Student: What is the target?

Tutor: A WXG100 family type VII secretion target from Eubacteriales, possibly just one domain of it. The site runs along its helices, mixing hydrophobic and polar side chains.

Student: The target sequence is: MSAANQKIMVNQNHMDLISAEFDKCANSVGEIITETKNMKNIMAANYKGRATAGLNDYFTVLNNHLDVLKICYEQLADYTIMVRDVTFSVDKALEIFYNKGGAIK

The starting minibinder is: MSEYKISIKEGFELVEKLEKEVEEYVDDEEILALLKLFKKVLRILEKDDDEDSKELLRTAKKALIAITKFIERQKRIRRRQ

Modelled complex:
């Protein structure tokens, strides 16, 4: 394996690590959503008539924001993989071109 | 101070810590609003220590742990820049 191919493989691994961090962000937001929805259910079932009136509506608005945020991180993870794959394809095309000795000038 | 009231105090301290960290590392207005909403929940829970209140407190702490994990990942991303 050439030094250029090893560098390409190291860069792909780095992109995989970055994408995994975005997925972990998405998962963390998912946990927040799950637990805040559990809180809403507890308050709705057991806290009628306490100063929780309106809190469920506010939690709903914030859960909608969190849903969007989670999708954004999922999209960032996917985008990072797309860049990795495009970068590999470009690098491979350049390698093929240079191995032909630059015949297309 | 009872274990429940200590746990509530710990909840307030964690929320206040997380508010500062969101302002510094995440800069997300809606997550700050969520943390302020947790403070309102904790104030309600201060008044009671029945089983429903304990369940809500336990669930709120799980949510705060999840917010902590999210912020720690934002800190990692920022350090890599």
């Amino acid at each position: 394996m050439s030094a250029a191919n090893q560098k390409i493989m190291v860069n792909q691994n780095h992109m995989d690590l970055i994408s995994a961090e975005f997925d972990k962000c998405a998962n963390s937001v998912g946990e927040i959503i799950t637990e805040t929805k559990n809180m809403k259910n507890i308050m709705a079932a057991n806290y009628k008539g306490r100063a929780t009136a309106g809190l469920n509506d506010y939690f709903t608005v914030l859960n909608n924001h969190l849903d969007v945020l989670k999708i954004c991180y999922e999209q960032l993870a996917d985008y990072t993989i797309m860049v990795r794959d495009v970068t590999f394809s470009v690098d491979k095309a350049l390698e093929i071109f240079y191995n032909k000795g630059g015949a297309i000038k | 101070m009872s274990e429940y009231k200590i746990s509530i105090k710990e909840g307030f301290e964690l929320v206040e810590k997380l508010e500062k960290e969101v302002e510094e590392y995440v800069d997300d207005e809606e997550i700050l609003a969520l943390l302020k909403l947790f403070k309102k929940v904790l104030r309600i829970l201060e008044k009671d220590d029945d089983e429903d209140s304990k369940e809500l407190l336990r669930t709120a702490k799980k949510a705060l742990i999840a917010i902590t994990k999210f912020i720690e990942r934002q800190k990692r991303i920022r350090r890599r820049q």

How are designs judged?

Tutor: All structures and outcomes are computed, with no laboratory measurements. Mutated residues are always the binder's, and the partners they touch are the target's.

Student: Take glycine in place of Ile31, tyrosine in place of Ala33, isoleucine in place of Leu37 and glutamine in place of Lys62. Leu37 rests on Tyr58, Phe59 and Leu62, Lys62 meets Glu35, and the others only graze the target.

Tutor: Computed binding drops sharply, leaving no reliable pose. Glycine may weaken helix 2, and isoleucine may fit the aromatic patch poorly.

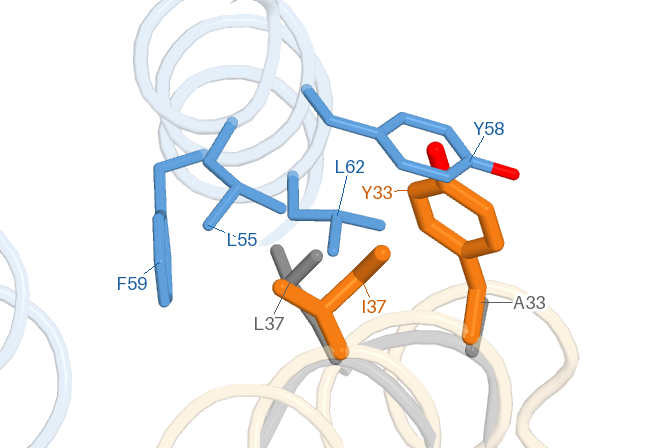
Isoleucine in place of Leu37 and tyrosine in place of Ala33, overlaid on the earlier pose near Tyr58, Phe59 and Leu62 (old side chains gray, new orange, target blue). Throughout, dashed lines are the polar contacts of just the one model drawn; the discussion ignores those that don't recur across predictions.

Student: What about leucine in place of Phe38, serine in place of Asp48 and glycine in place of Asp52? Phe38 touches Thr36 and Met39, Asp48 pairs with Arg50, and Asp52 meets Asn46.

Tutor: Predicted affinity decreases. Leucine keeps only Met39, and salt bridges to Arg50 vanish from both Asp48 and the binder's Asp50. Either loss could matter.

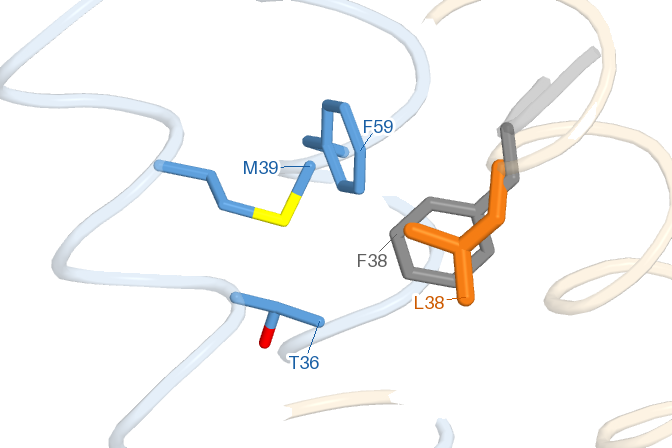
Leucine in place of Phe38, near Thr36, Met39 and Phe59.

Student: Suppose we put valine in place of Leu34, alanine in place of Asp52 and threonine in place of Phe70. These touch, respectively, Phe59 and Leu62; Asn46; and Ser28, Val29 and Tyr73.

Tutor: Computed binding goes up, making this the current lead. Valine meets Leu62 and Leu66, alanine keeps Asn46, and threonine hydrogen-bonds to Ser28. A small hydroxyl partner may suit that serine, though the mutations share the credit.

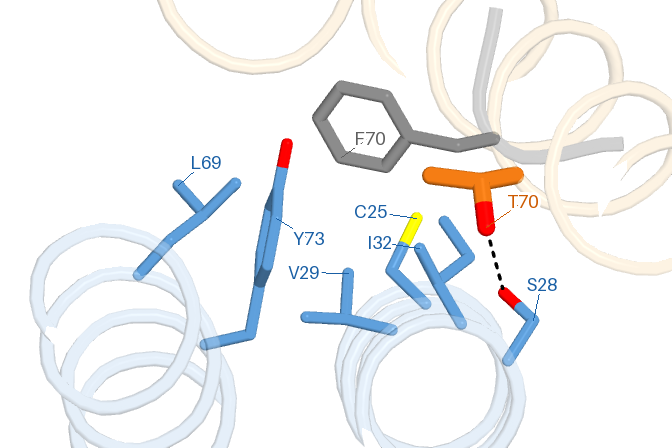
Threonine in place of Phe70, near Ser28, Val29 and Tyr73.

Student: Consider aspartate in place of Ala52, tryptophan in place of Leu56, methionine in place of Ile67 and methionine in place of Arg80. Ala52 touches Asn46; Leu56 nestles among Met39, Ile42, Met43 and Tyr47; Ile67 meets Ile32; Arg80 brushes His14, Leu17 and Ile18.

Tutor: It is predicted to bind far worse. Tryptophan reaches Leu55 but loses Tyr47, and several helix 2 contacts disappear. Its bulk may disturb the fit.

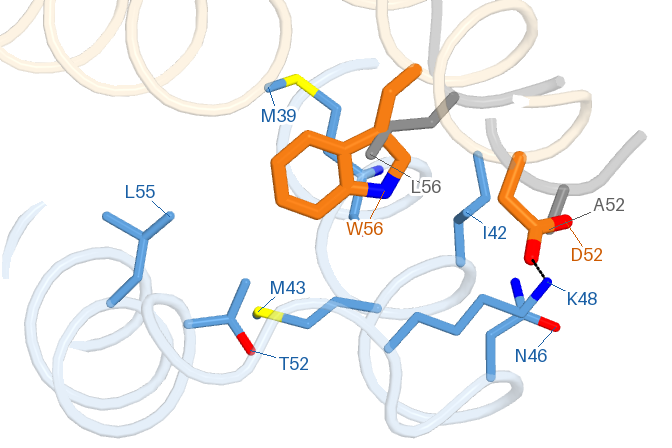
Tryptophan in place of Leu56 and aspartate in place of Ala52, near Met39, Met43 and Asn46.

Student: And glutamine in place of Phe38, glutamate in place of Lys62 and isoleucine in place of Arg80? Phe38 now touches Phe59 as well.

Tutor: That is predicted to be strongly deleterious. Isoleucine settles against His14, Leu17 and Ile18, but glutamine retains only Met39. Glutamate also faces the acidic Glu35, which probably repels it.

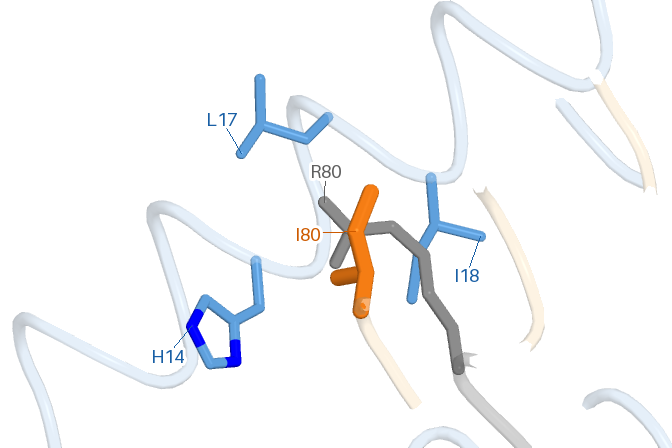
Isoleucine in place of Arg80, near His14, Leu17 and Ile18.

Student: How about valine in place of Leu37, tyrosine in place of Glu55 and histidine in place of Arg73? They touch Tyr58 and Phe59; Ile42; and Lys24 and Cys25.

Tutor: Predicted affinity decreases steeply. All three keep their partners and histidine adds a hydrogen bond to Glu21. Elsewhere, a contact with Leu55 and a backbone bond to Tyr47 are lost, but the cause is unclear.

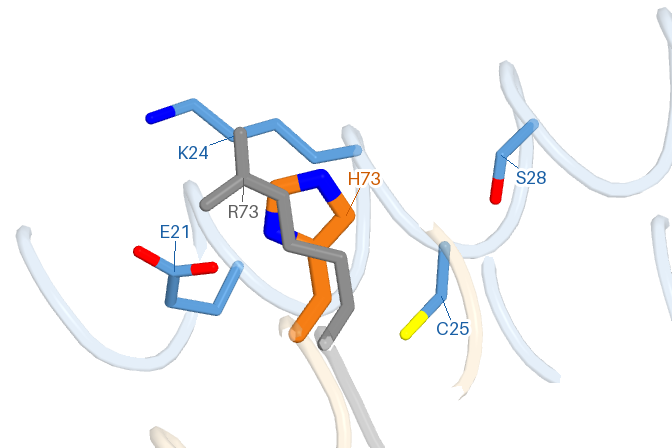
Histidine in place of Arg73, near Glu21, Lys24 and Cys25.

Student: Try aspartate in place of Ala52, isoleucine in place of Leu56, glutamine in place of Arg73 and leucine in place of Gln74. Gln74 hydrogen-bonds to Tyr73; the others sit as before.

Tutor: Computed binding goes down. Glutamine bonds to Ser28 and the Cys25 backbone, but isoleucine misses Met39 and the bond to Tyr73 disappears. Those losses may outweigh the gains.

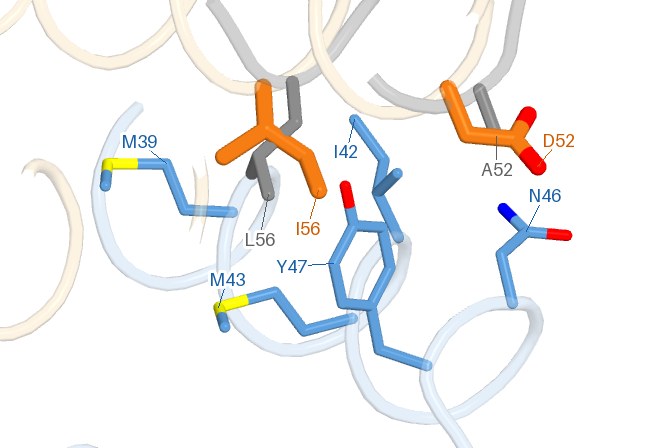
Isoleucine in place of Leu56 and aspartate in place of Ala52, near Met39, Asn46 and Tyr47.

Student: What follows from tyrosine in place of Glu30, lysine in place of Leu37, glutamine in place of Leu56 and histidine in place of Arg73? Glu30 lies against His65.

Tutor: The design is predicted to bind much worse, with no trustworthy pose. Two hydrophobic patches receive polar side chains, which are likely costly to bury.

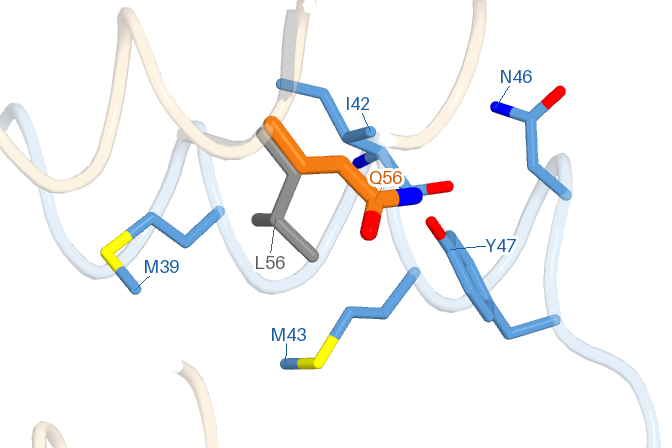
Glutamine in place of Leu56, overlaid on the earlier pose near Met39, Ile42, Met43 and Tyr47.

Student: Now methionine in place of Glu30, methionine in place of Leu37, tryptophan in place of Ala66 and asparagine in place of Ile77? Ala66 faces Glu31 and Ile32; Ile77 touches Glu21 and Phe22.

Tutor: These are expected to reduce affinity greatly, and the binder cannot be placed confidently. Tryptophan may lack room, while asparagine offers Phe22 little hydrophobic surface.

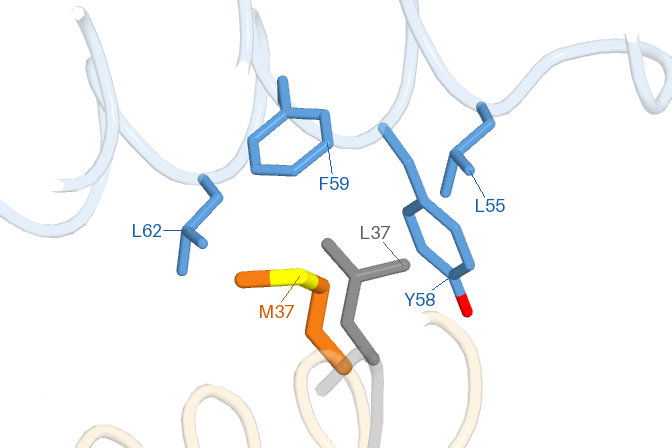
Methionine in place of Leu37, near Tyr58, Phe59 and Leu62.

Student: Then glycine in place of Ile31, phenylalanine in place of Ala66, glutamate in place of Thr70 and lysine in place of Arg80? Ile31 and Arg80 make only glancing contact, and Thr70 bonds to Ser28.

Tutor: Computed binding plunges, again without a dependable pose. Larger side chains at 66 and 70 might crowd the target's helix, though glycine is also suspect.

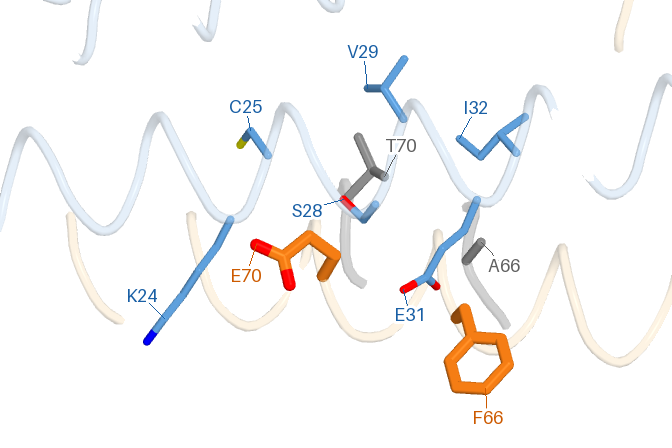
Glutamate in place of Thr70 and phenylalanine in place of Ala66, overlaid on the earlier pose near Ser28, Glu31 and Ile32.

Student: What of serine in place of Ala66, isoleucine in place of Arg76 and methionine in place of Ile77? Arg76 just brushes Glu21.

Tutor: Predicted affinity decreases markedly. Serine bonds to Glu31, isoleucine has no lasting partner, and methionine trades Glu21 for Cys25 and Tyr73. The contacts don't explain so large a drop, but bulk alone seems an incomplete explanation at 66.

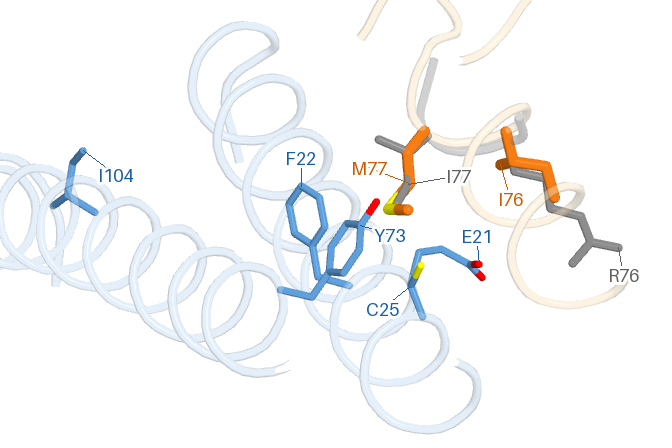
Methionine in place of Ile77 and isoleucine in place of Arg76, near Glu21, Phe22 and Tyr73.

Student: Take proline in place of Val26, valine in place of Lys40, lysine in place of Asp48 and serine in place of Thr59. Val26 and Asp48 have no stable partners here, Lys40 touches Leu55, and Thr59 meets Glu35, Asn38, Met39 and Ile42.

Tutor: The set is predicted to be beneficial and becomes the current lead. Serine hydrogen-bonds to Glu35 and Asn38, and lysine lies against Tyr47; both may help. Valine grazes Leu55, and proline stays clear of the target.

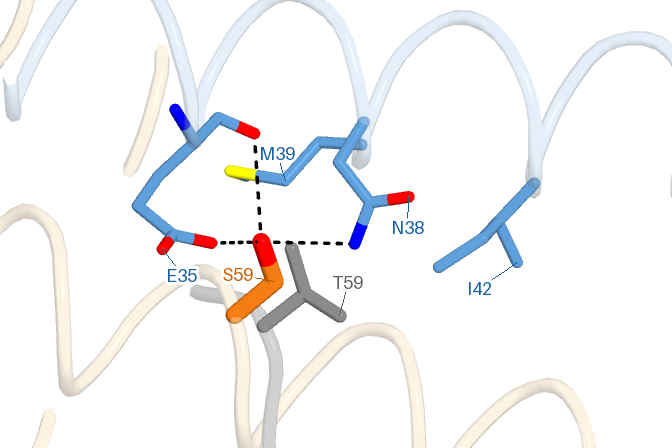
Serine in place of Thr59, near Glu35, Asn38 and Met39.

Student: And glutamate in place of Lys5, glutamine in place of Arg73, leucine in place of Arg80 and methionine in place of Gln81? Lys5 and Gln81 lack steady contacts. Arg73 touches Lys24, Cys25 and Ser28, while Arg80 now rests on His14, Leu17 and Ile18.

Tutor: Predicted affinity increases, so this is now the current lead. Leucine keeps arginine's partners and methionine reaches Ile18, Val90 and Leu94, plausibly extending the hydrophobic interface. Glutamine adds a bond to the Cys25 backbone, but it also appeared in a design that lost ground, so its share is uncertain.

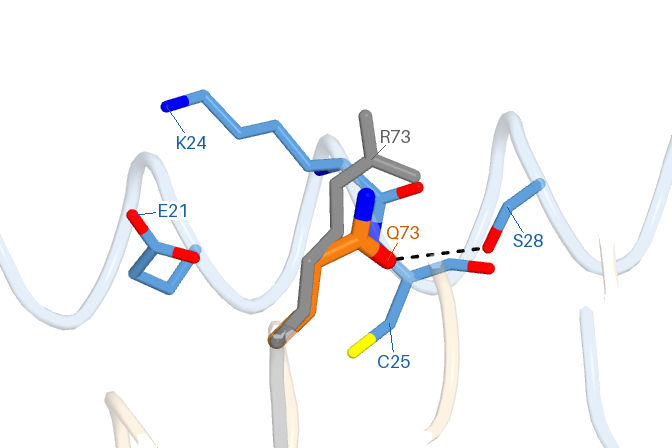
Glutamine in place of Arg73, near Lys24, Cys25 and Ser28.

Student: Suppose glutamate in place of Asp28, valine in place of Ala60, arginine in place of Gln74 and leucine in place of Arg76. Asp28 grazes Leu69 and Tyr73, Ala60 touches Met39, Gln74 bonds to Tyr73, and Arg76 forms a salt bridge with Glu21.

Tutor: This is predicted to be neutral, and the current lead stays. Glutamate and arginine both bond to Tyr73, and valine keeps Met39. The salt bridge and Thr70's bond to Ser28 go, so gains and losses may cancel.

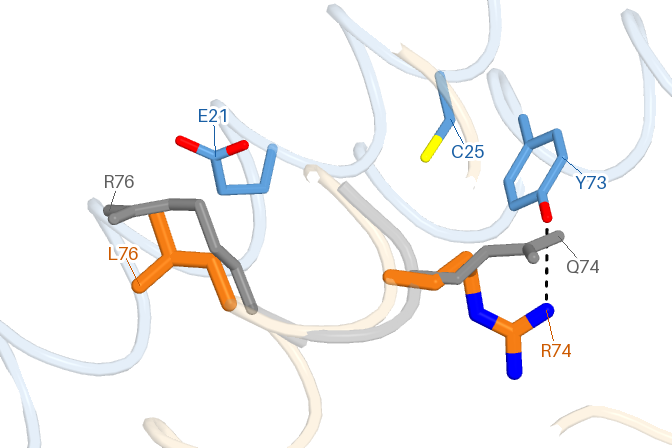
Arginine in place of Gln74 and leucine in place of Arg76, near Glu21, Cys25 and Tyr73.

Student: How about phenylalanine in place of Leu56, glutamate in place of Ala60, glutamine in place of Lys62 and glutamate in place of Gln74? Leu56 and Ala60 both touch Met39, and Lys62 still meets Glu35.

Tutor: It is predicted to bind far worse, and no convincing pose emerges. A ring may distort leucine's fit, and glutamate brings charge to a hydrophobic surface.

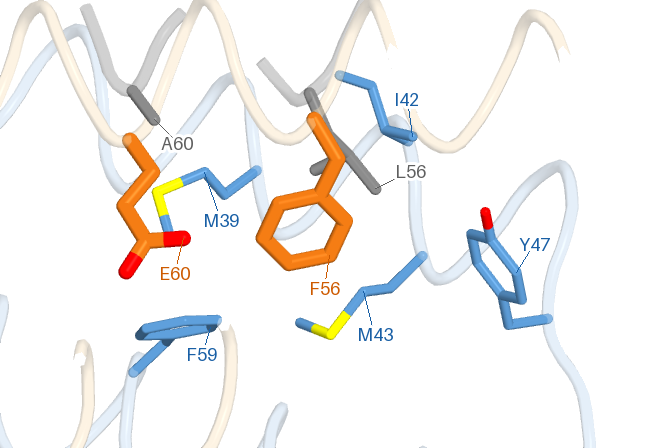
Phenylalanine in place of Leu56 and glutamate in place of Ala60, near Met39, Met43 and Phe59.

Student: Consider valine in place of Asp28, histidine in place of Lys48, valine in place of Ser53 and tyrosine in place of Gln73. Lys48 and Ser53 engage Tyr47; Gln73 bonds to Cys25 and Ser28.

Tutor: Computed binding is about unchanged, so we keep the current lead. Val28 meets Leu69, histidine keeps Tyr47, and Val53 only brushes it. Tyrosine lies on Lys24 and Cys25 without glutamine's hydrogen bonds, suggesting those are replaceable.

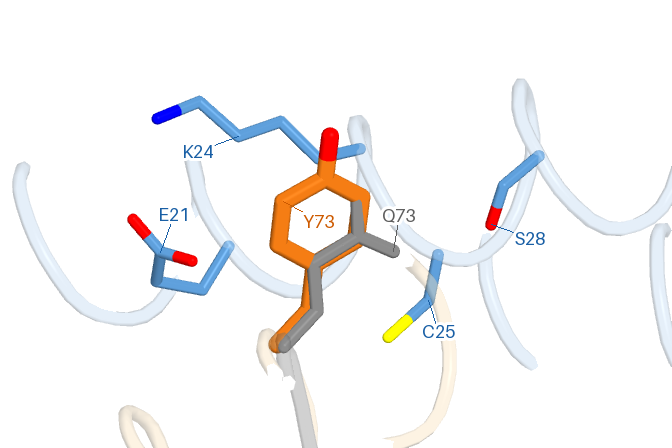
Tyrosine in place of the binder's Gln73, near Lys24, Cys25 and Ser28.

Student: What about glutamine in place of Glu29, lysine in place of Phe38 and asparagine in place of Met81? They touch Lys105; Thr36 and Met39; and Ile18, Val90 and Leu94.

Tutor: These are expected to reduce affinity severely. Lysine bonds to Thr36, but glutamine lets go of Lys105 and asparagine merely grazes Ile18. Lost hydrophobic cover is a likely cause.

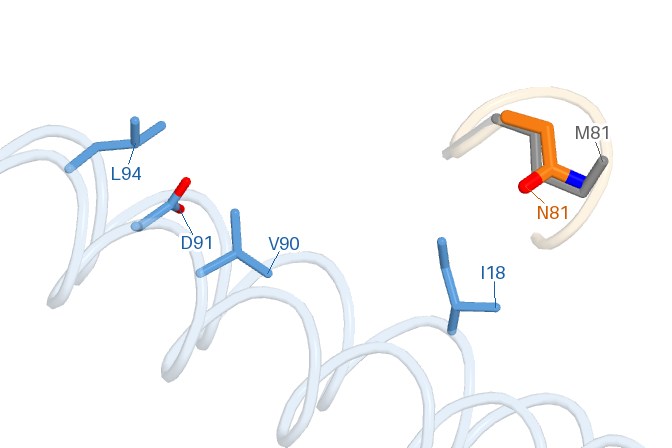
Asparagine in place of Met81, near Ile18, Val90 and Leu94.

Student: Which design is best overall?

Tutor: The one that introduces Leu80 and Met81 and inherits both earlier sets of accepted mutations. It has a confident modelled interface and is predicted to bind far better than the start.

Its sequence is: MSEYEISIKEGFELVEKLEKEVEEYPDDEEILAVLKLFKVVLRILEKKDDEASKELLRSAKKALIAITKTIEQQKRIRRLM

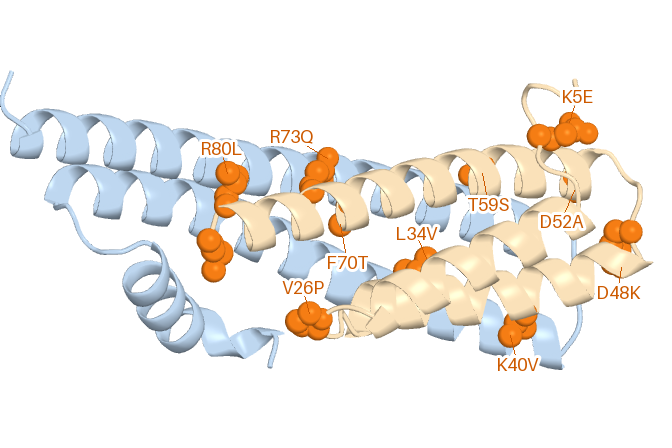
The final complex, target pale blue and binder pale orange, with side chains that differ from the start as orange spheres.

Student: So what does this target want?

Tutor: The predictions favor a hydrophobic core on the binder: Leu37 against Tyr58 and Phe59, Phe38 against Met39, and Leu56 among Met39, Ile42, Met43 and Tyr47. Ile77 covers Phe22, and Leu80 and Met81 extend the interface around Ile18. They also favor small hydroxyl side chains at 59 and 70, bonding to Glu35, Asn38 and Ser28, with alanine at 66 and lysine at 62 beside Glu35. Binder positions 28, 48 and 76 look more tolerant.

Because mutations come in groups, these preferences are inferences. The predictions argue against reshaping the core residues, adding bulk at 66, placing an acid beside Glu35, or putting polar side chains on the hydrophobic patches.